# Binder mutations against a mycothiol-dependent maleylpyruvate isomerase domain protein

The target is the mycothiol-dependent maleylpyruvate isomerase metal-binding domain-containing protein from Streptomyces.

Target sequence: MTAAETHDVRDPELPGKLLAAERDALLPLLRGRPEEDFAVRSCCPGWTVRHVVAHCSTVLARVVEKRYEDGVFGPAVNARDIAERDGWSTADILDELERGMTGAGPVIAAAGGALDGVGLGEWVHAGDVRDAWGEPGAYAGPHAGLALDLLARITRERGFVALHADLDDVDEPLLLGAPSGERPPARYLGGTATLVRLFAGRPLTATRYELAGAAEAELNLYG

Starting minibinder sequence: SDLSLPDQVNQLEKEVEELEKALAAAGGTDPDLIKALRDKKQELIKVLAALMEQFEKHMFFNPNQ

Co-folded model of the target and the binder:
């Protein structure tokens, strides 16, 4: 069986599996931290850890409740959703997040792929929390395979440059992006976390990696 | 159309719900209702995808909020 014959069926359950896995890892970490740790700044400009968590919580609440409006998921609505939670206890935000990470999967599964990026985005933001706190596993860890599978499918659907990734911390090579007869695939050699940082526009660490056949900007999901 | 993409999603979700209720009331096997439900779900998915495409940068955890 060739690689072209082994892809391609969307797994509607994949975003929900990722959300549930990250829920089980992230919520105990969050609940174990003192309140002052939520005031730590994240790599997202202007956002503390508390802001990142509240954002994750509001996105999932909107998905579960099917609440959409003009500007939804844009910066003004995101800022308003976060500001509405300024008066909440952190524990109440975490309870909302846990409910969202528990309940959003079936809604995403039924959406034909349109909401699959929510699952990936929540996992990347969980990485932002770990990065801000110096916790191990930022943009990596035992469930990174699920996130990378989503990333691979999303980058293919969006027509990103084809990329063969040889990951230091994963035995099997990863194929991302969309094949083209006009352009040979790019090559990445390095760790999972650095690859995710490149796609997610997060600051790179001092680890070594190699990227050939594409510019870093061509990997960036935000263009 | 006069409706914004979020309003179109909300309207289509209501229409899917009504078709699901009608199909259940008809015993779950009416082929015209099965087709109508399938077609309406596909319309909903298309509009929802368009909404998400507009805001994909922000929903994909853009660090420059």
């Amino acid at each position: 069986m060739t690689a072209a014959e082994t892809h391609d069926v969307r797994d509607p359950e994949l975003p929900g599996k990722l959300l549930a896995a990250e829920r089980d890892a992230l919520l105990p970490l969050l609940r174990g931290r003192p309140e002052e740790d939520f005031a730590v700044r994240s790599c997202c400009p202007g956002w503390t850890v508390r802001h990142v968590v509240a954002h994750c919580s509001t996105v999932l609440a909107r998905v579960v409740e099917k609440r959409y409006e003009d500007g939804v998921f844009g910066p003004a609505v995101n800022a308003r959703d976060i500001a509405e939670r300024d008066g909440w206890s952190t524990a109440d935000i975490l309870d909302e997040l846990e409910r969202g990470m528990t309940g959003a999967g079936p809604v995403i599964a039924a959406a034909g792929g349109a909401l699959d990026g929510v699952g990936l985005g929540e996992w990347v933001h969980a990485g932002d929390v770990r990065d801000a706190w110096g916790e191990p596993g930022a943009y990596a860890g035992p469930h990174a395979g699920l996130a990378l599978d989503l990333l691979a499918r999303i980058t293919r659907e969006r027509g990103f440059v084809a990329l063969h990734a040889d990951l230091d911390d994963v035995d099997e090579p990863l194929l991302l992006g969309a094949p083209s007869g006009e352009r040979p695939p790019a090559r990445y050699l390095g760790g999972t976390a650095t690859l995710v940082r490149l796609f997610a526009g997060r600051p790179l660490t001092a680890t070594r990696y190699e990227l050939a056949g594409a510019a870093e900007a061509e990997l960036n999901l935000y263009g | 159309s006069d409706l914004s993409l979020p309003d179109q999603v909300n309207q289509l979700e209501k229409e899917v719900e009504e078709l699901e209720k009608a199909l259940a009331a008809a015993g779950g096997t009416d082929p015209d209702l099965i087709k109508a439900l399938r077609d309406k779900k596909q319309e909903l998915i298309k509009v929802l995808a368009a909404l998400m495409e507009q805001f994909e940068k922000h929903m994909f955890f853009n660090p420059n909020q």

All structures and effects on binding described here are computed predictions, not measurements.

## The binder's tail and second helix

Trial 1. Gln65 ends the binder's tail, resting on target Trp47 and hydrogen bonding to target Asn78. What does the mutation Q65F do?

Prediction: It is tolerated, and the starting design remains the running best. Phe65 finds no lasting partner on the target, which suggests that the glutamine's contacts contribute little.

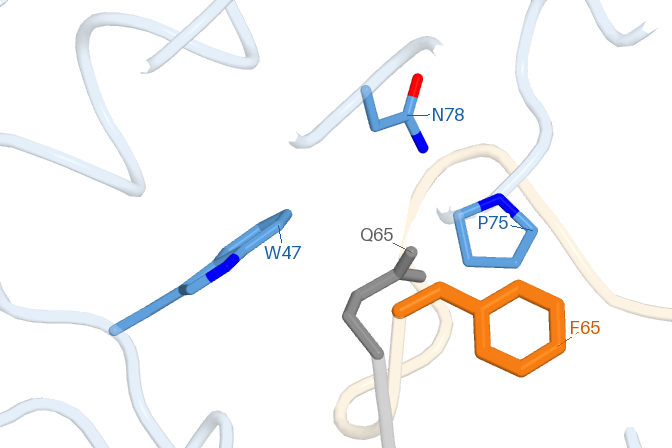
Q65F near target Trp47, Pro75 and Asn78, with the old side chain in gray, the new one in orange and target residues in blue. Each close-up shows one of several predicted models, with close polar atoms joined by dashes; the discussion ignores those that don't recur across predictions.

Trial 2. In the binder's second helix, Leu48 lies against target Tyr68, Ala114 and Leu115. How does L48V fare?

Prediction: The variant ranks worse. Val48 still meets target Ala114 and Leu115 but loses Tyr68, probably because valine is too short to span this hydrophobic patch.

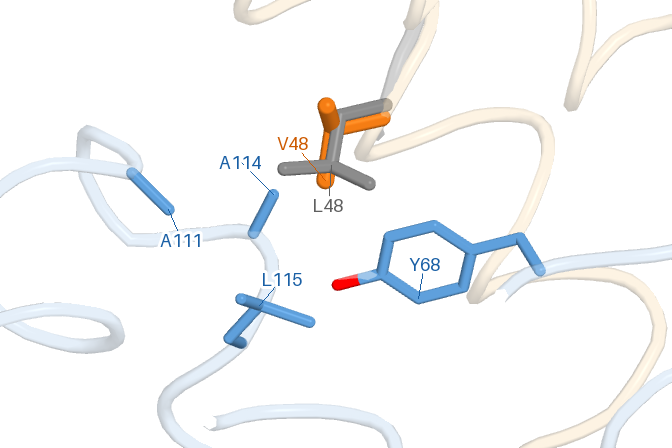
L48V beside target Tyr68, Ala114 and Leu115.

Trial 3. Near the end of that helix, binder Phe60 touches target Gly117 and Tyr222, with a backbone hydrogen bond to the latter. What follows from F60K?

Prediction: The mutation is damaging. Lys60 only grazes target Tyr222, and the hydrogen bond is gone. A flexible, charged chain seems a poor substitute for a broad nonpolar ring.

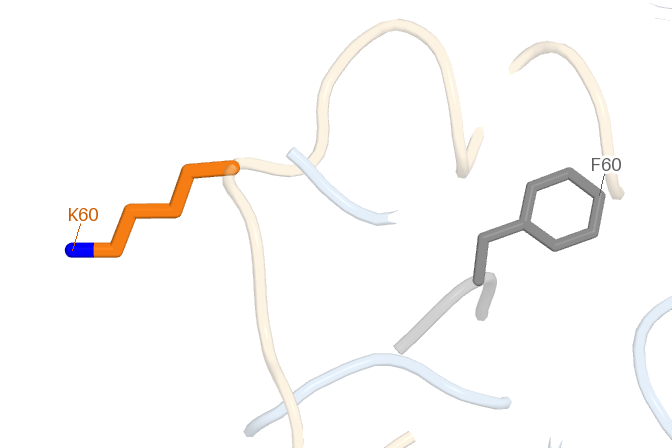
F60K, with the old binder laid onto the new pose and no target residue close enough to draw.

## Around the target's Tyr68 loop and Tyr222

Trial 4. Asp7, in the binder's first helix, has no steady contact with the target. Does D7Q matter?

Prediction: It is advantageous, and Gln7 is carried forward in the new running best. The glutamine touches and hydrogen bonds to target Asp70, plausibly replacing repulsion between like charges with a favorable polar contact. Elsewhere, binder Pro6, Phe55 and Glu56 gain contacts with target Val72, Gly74 and Tyr222, respectively.

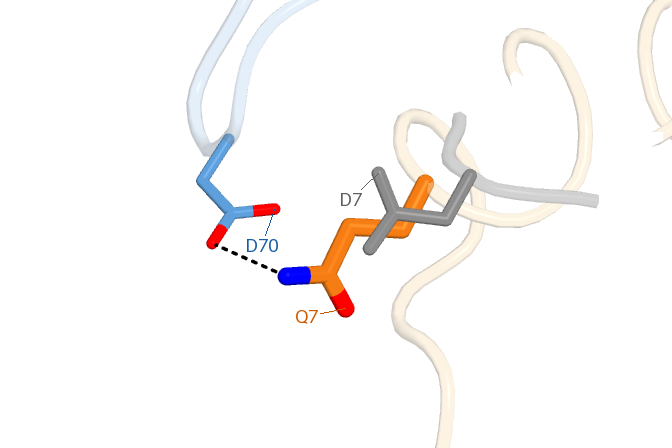
D7Q next to target Asp70.

Trial 5. Binder Phe55, in the second helix, covers target Phe73 and Gly74. What happens when F55Y adds a hydroxyl?

Prediction: The ranking hardly moves, so Phe55 stays. Tyr55 keeps the same partners, suggesting that the ring does the work and the hydroxyl adds little.

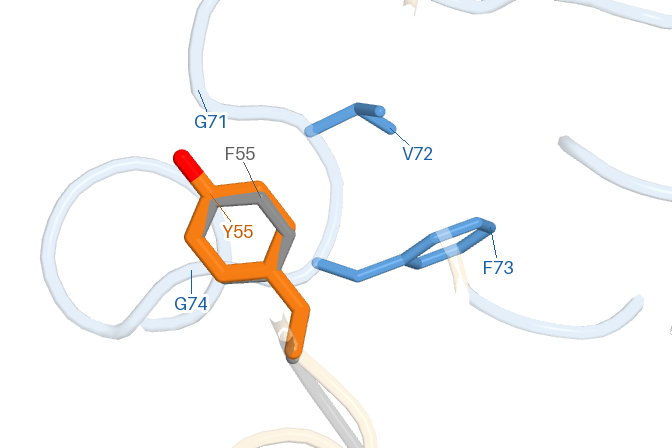
F55Y alongside target Gly71, Val72, Phe73 and Gly74.

Trial 6. Nearby, binder Lys57 leans on target Tyr222. How does K57F compare with the running best?

Prediction: It probably ranks worse. Phe57 touches target Leu221 and Tyr222 and makes a backbone hydrogen bond to Tyr222, but binder Glu56 and Phe60 lose target Tyr222 and Val118, respectively. The ring may gain its contacts at its neighbors' expense.

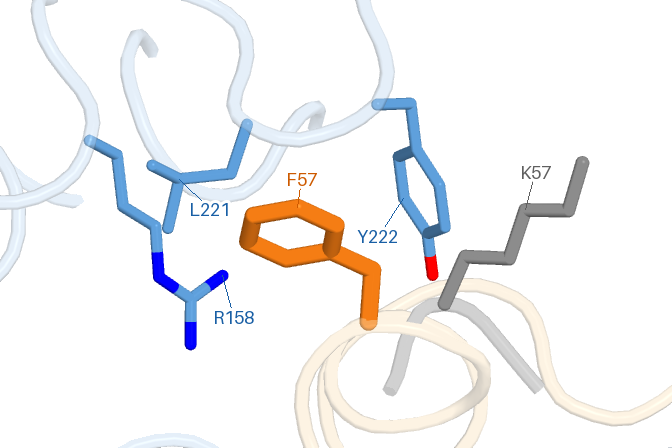
K57F with target Arg158, Leu221 and Tyr222.

Trial 7. Early in the first helix, binder Pro6 sits against target Tyr68, Glu69, Asp70 and Val72. What is the effect of P6A?

Prediction: Alanine is tolerated but not carried forward. It retains only target Tyr68 and Glu69, while the second helix picks up contacts that may compensate. The proline ring appears dispensable.

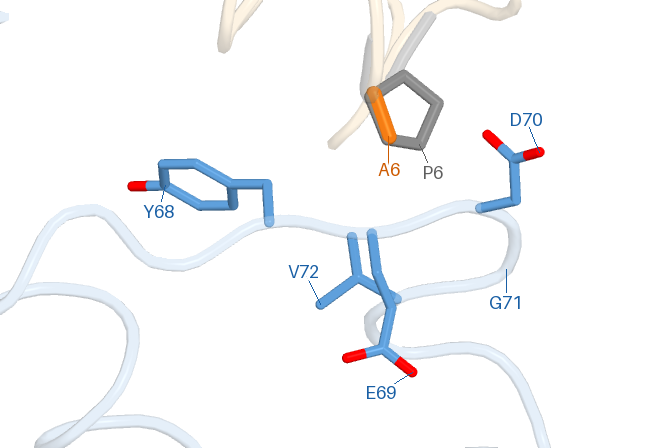
P6A near target Tyr68, Glu69, Asp70 and Val72.

Trial 8. From the second helix, binder Met52 reaches target Phe73 and Leu115. Where does M52L rank?

Prediction: It ranks far worse. Leu52 keeps both partners and adds target Ala114, yet binder Ser4 and Asn10 lose their hydrogen bonds to target Asp70 and Tyr68. Branched leucine may fit less easily than flexible methionine, shifting the binder enough to disturb distant contacts.

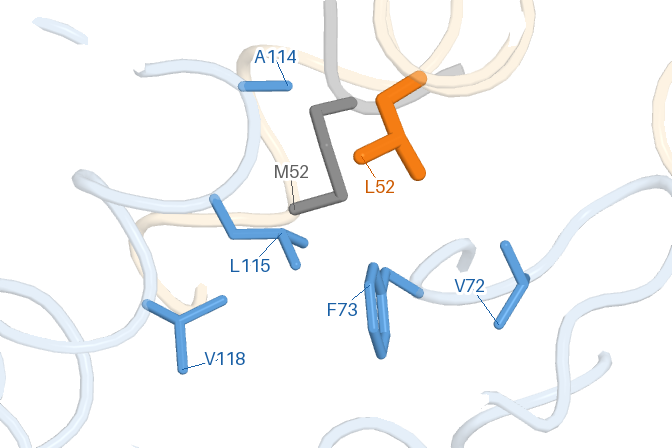
M52L among target Phe73, Ala114, Leu115 and Val118.

Trial 9. The adjacent binder residue, Leu51, contacts target Tyr68 and Val72. What comes of L51F?

Prediction: This mutation is damaging. Phe51 has the same partners, but binder Leu48 loses target Tyr68, among other shifts. The larger ring may crowd the patch that the leucines share.

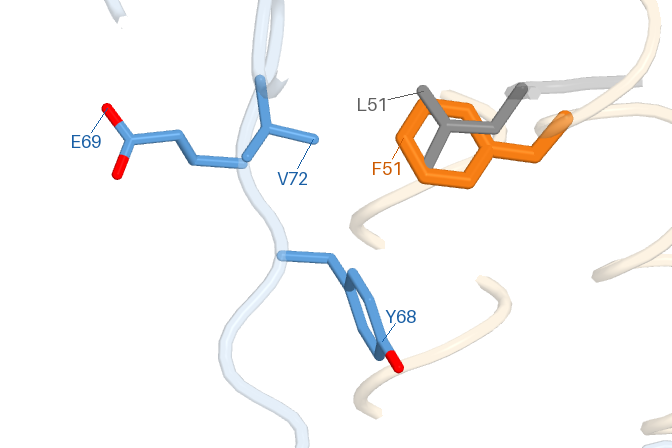
L51F beside target Tyr68, Glu69 and Val72.

Trial 10. In the first helix, binder Asn10 touches target Tyr68 and hydrogen bonds to its backbone. How does the design respond to N10A?

Prediction: It ranks worse. Ala10 makes no consistent target contact. A methyl group cannot replace the amide's hydrogen bond, which likely helps hold this helix against the target loop.

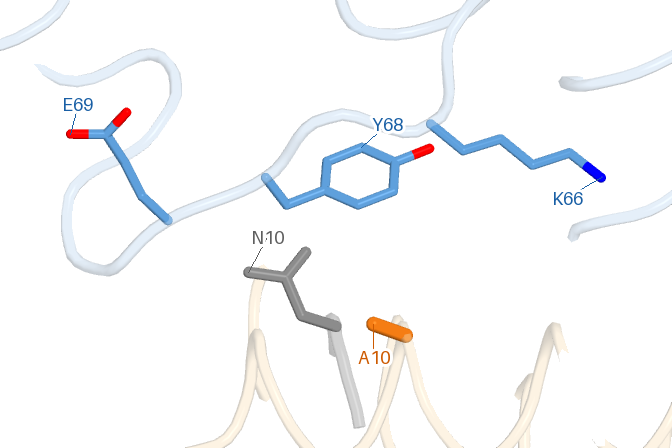
N10A with target Lys66, Tyr68 and Glu69.

## The end of the second helix and the edge by target Lys66

Trial 11. In the running best, binder Met59 nestles against target Val59 and Phe73, with backbone hydrogen bonds to target His55 and His125. What does M59F do?

Prediction: Phenylalanine is damaging here. It gives up those interactions and lies on target Pro75 instead, suggesting that a rigid ring cannot occupy the space that suits slender methionine.

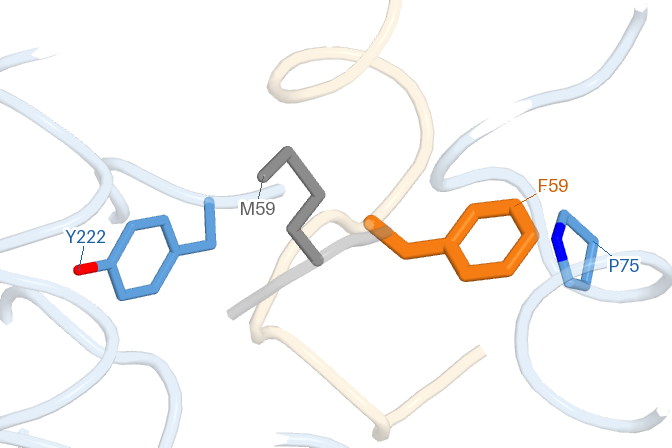
M59F near target Pro75 and Tyr222, with the old binder laid onto the new pose.

Trial 12. Binder Lys57 still rests against target Tyr222. How does K57Q fare?

Prediction: The variant ranks worse. Gln57 keeps that contact, but binder His58 and Met59 lose backbone hydrogen bonds to target Asn78 and His55. As with K57F, replacing lysine seems to unsettle the neighboring residues, though the contacts do not show why.

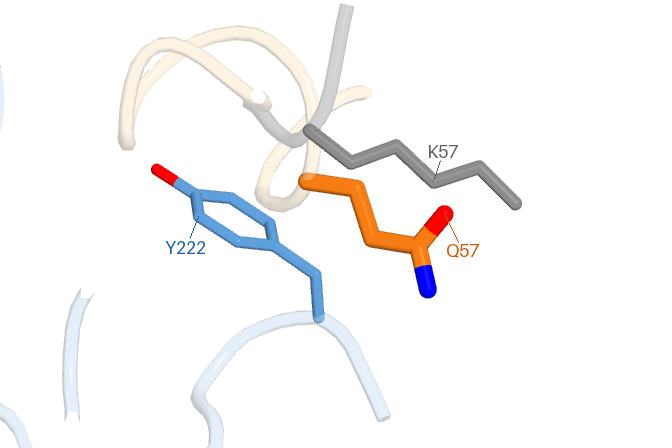
K57Q next to target Tyr222.

Trial 13. At the tip of the second helix, binder Phe61 touches target Cys44 and Pro45 and makes a backbone hydrogen bond to target Arg202. What happens with F61R?

Prediction: Arginine is tolerated, leaving the running best unchanged. Arg61 trades those partners for target Tyr222, so the phenyl ring is apparently not essential.

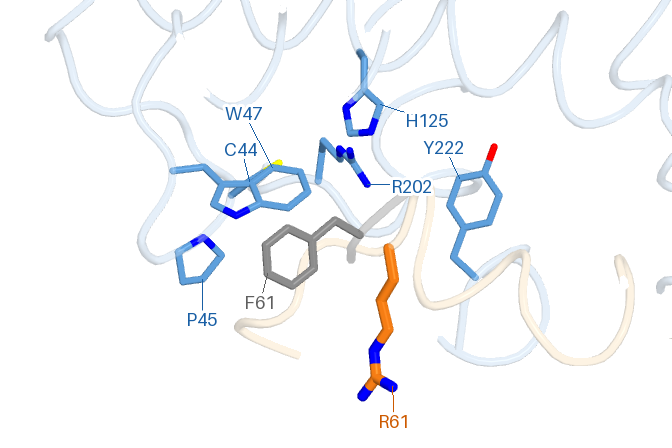
F61R among target Cys44, Pro45, Arg202 and Tyr222.

Trial 14. Binder Glu13, in the first helix, lies against target Lys66 and Tyr68. What does reversing its charge with E13K do?

Prediction: The design ranks about the same, and Glu13 is retained. Lys13 touches target Lys66 and hydrogen bonds to its backbone. Charge pairing seems to matter little at this edge.

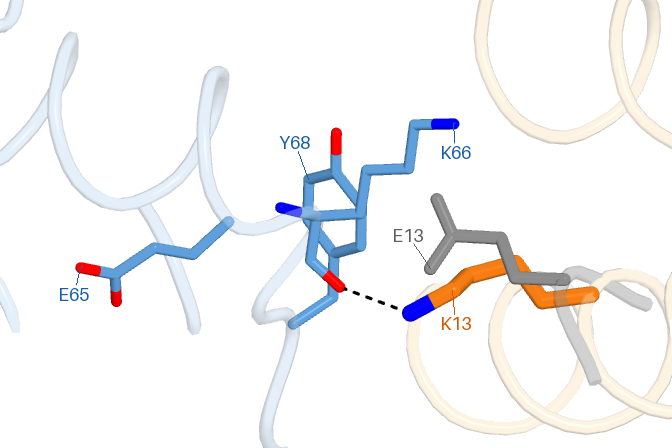
E13K beside target Glu65, Lys66 and Tyr68.

Trial 15. Binder Phe60 now sits among target Val118, Gly121, His125 and Tyr222, with a backbone hydrogen bond to target Arg202. How does F60H compare?

Prediction: It is severely damaging. His60 merely brushes target His55, and binder Phe55, Lys57 and His58 also lose interactions. The smaller, more polar ring probably fails to anchor this end of the helix.

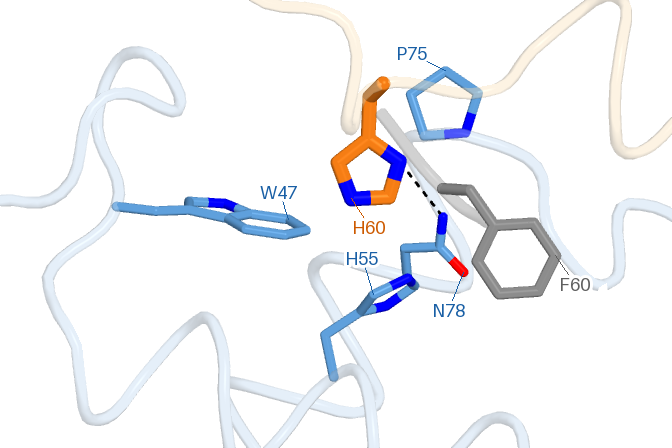
F60H near target Trp47, His55, Pro75 and Asn78, with the old binder laid onto the new pose.

Trial 16. Binder Phe61 still contacts target Cys44 and Pro45, with its backbone hydrogen bond to target Arg202. What follows when F61G removes the side chain?

Prediction: The variant ranks better and becomes the running best, carrying both Gln7 and Gly61. The glycine only skims target Cys44, Arg202 and Tyr222, while binder Pro63 exchanges target Gly201 and Arg202 for Cys44 and Trp47. Glycine's small size and backbone freedom may let the tail settle in a way that neither phenylalanine nor arginine allows.

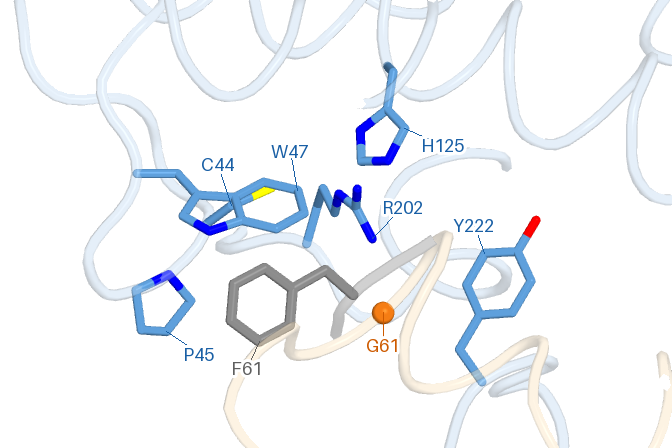
F61G with target Cys44, Pro45, Trp47, Arg202 and Tyr222.

Trial 17. Binder Met59 retains its contacts with target Val59 and Phe73 and its backbone hydrogen bonds to target His55 and His125. Where does M59Y rank?

Prediction: It ranks far worse. Tyr59 makes only glancing contact with target His55, Phe73, Asn78, Gly117 and Gly121, and binder Gln7 loses its hold on target Asp70. As with M59F, aromatic bulk appears not to fit.

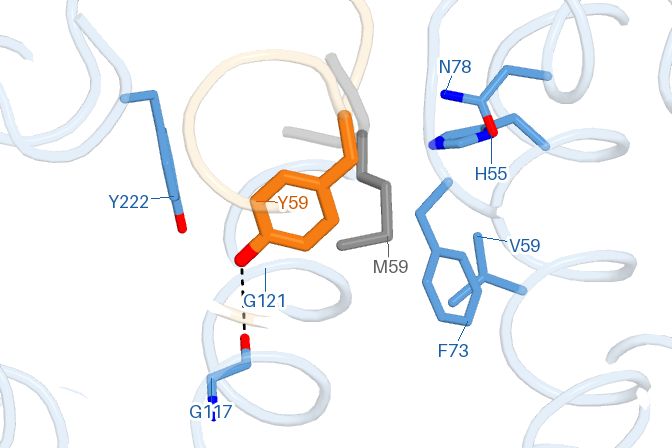
M59Y among target His55, Val59, Phe73, Asn78, Gly117 and Gly121.

Trial 18. Binder Phe60 contacts target Val118, Gly121, Glu122, His125 and Tyr222, and keeps its backbone hydrogen bond to target Arg202. What is the effect of F60S?

Prediction: The mutation is damaging. Ser60 preserves the hydrogen bond and the contact with target Tyr222 but loses the rest. Together with the lysine and histidine variants, this points to a need for a large hydrophobic side chain.

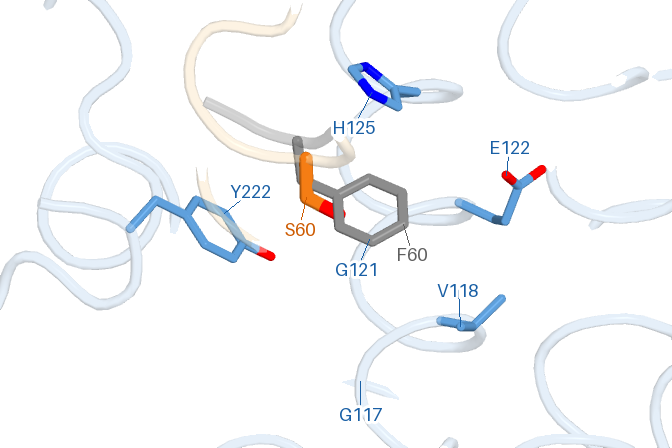
F60S beside target Val118, Gly121, Glu122, His125 and Tyr222.

## The whole interface

The best design overall combines D7Q and F61G. It ranks far better than the start, and its interface is predicted with confidence.

Final sequence: SDLSLPQQVNQLEKEVEELEKALAAAGGTDPDLIKALRDKKQELIKVLAALMEQFEKHMFGNPNQ

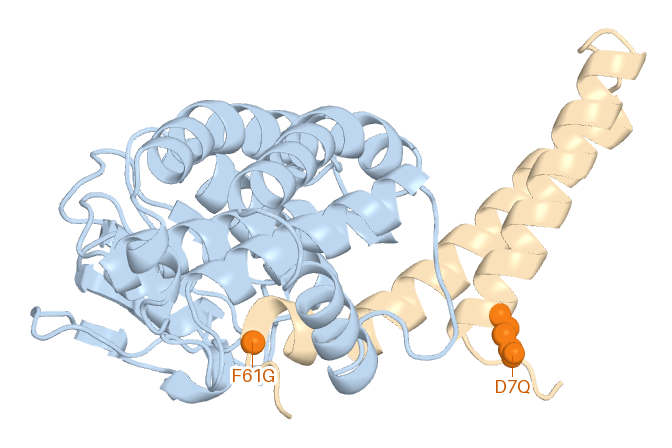
The final complex, with the target in pale blue, the binder in pale orange and the changes from the start, D7Q and F61G, as orange spheres.

The predictions favor a hydrophobic face on the binder's second helix, laid against target Tyr68, Val72, Phe73 and Leu115. Binder Leu48, Leu51 and especially Met52 supply it, alongside either phenylalanine or tyrosine at position 55. Shape appears to matter, since Val48, Phe51 and Leu52 all rank worse despite being hydrophobic.

Toward the end of that helix, the predictions favor Lys57 against target Tyr222, slender Met59 against target Val59 and Phe73, and the large nonpolar ring of Phe60 among target Val118, His125 and Tyr222, followed by glycine at binder position 61. They argue against aromatic rings at 59, polar or charged residues at 60, and glutamine or probably phenylalanine at 57.

On the first helix, neutral amides are preferred: binder Gln7 for target Asp70, and binder Asn10 for the backbone of target Tyr68. Binder positions 6, 13 and 65 are predicted to tolerate the mutations tried there.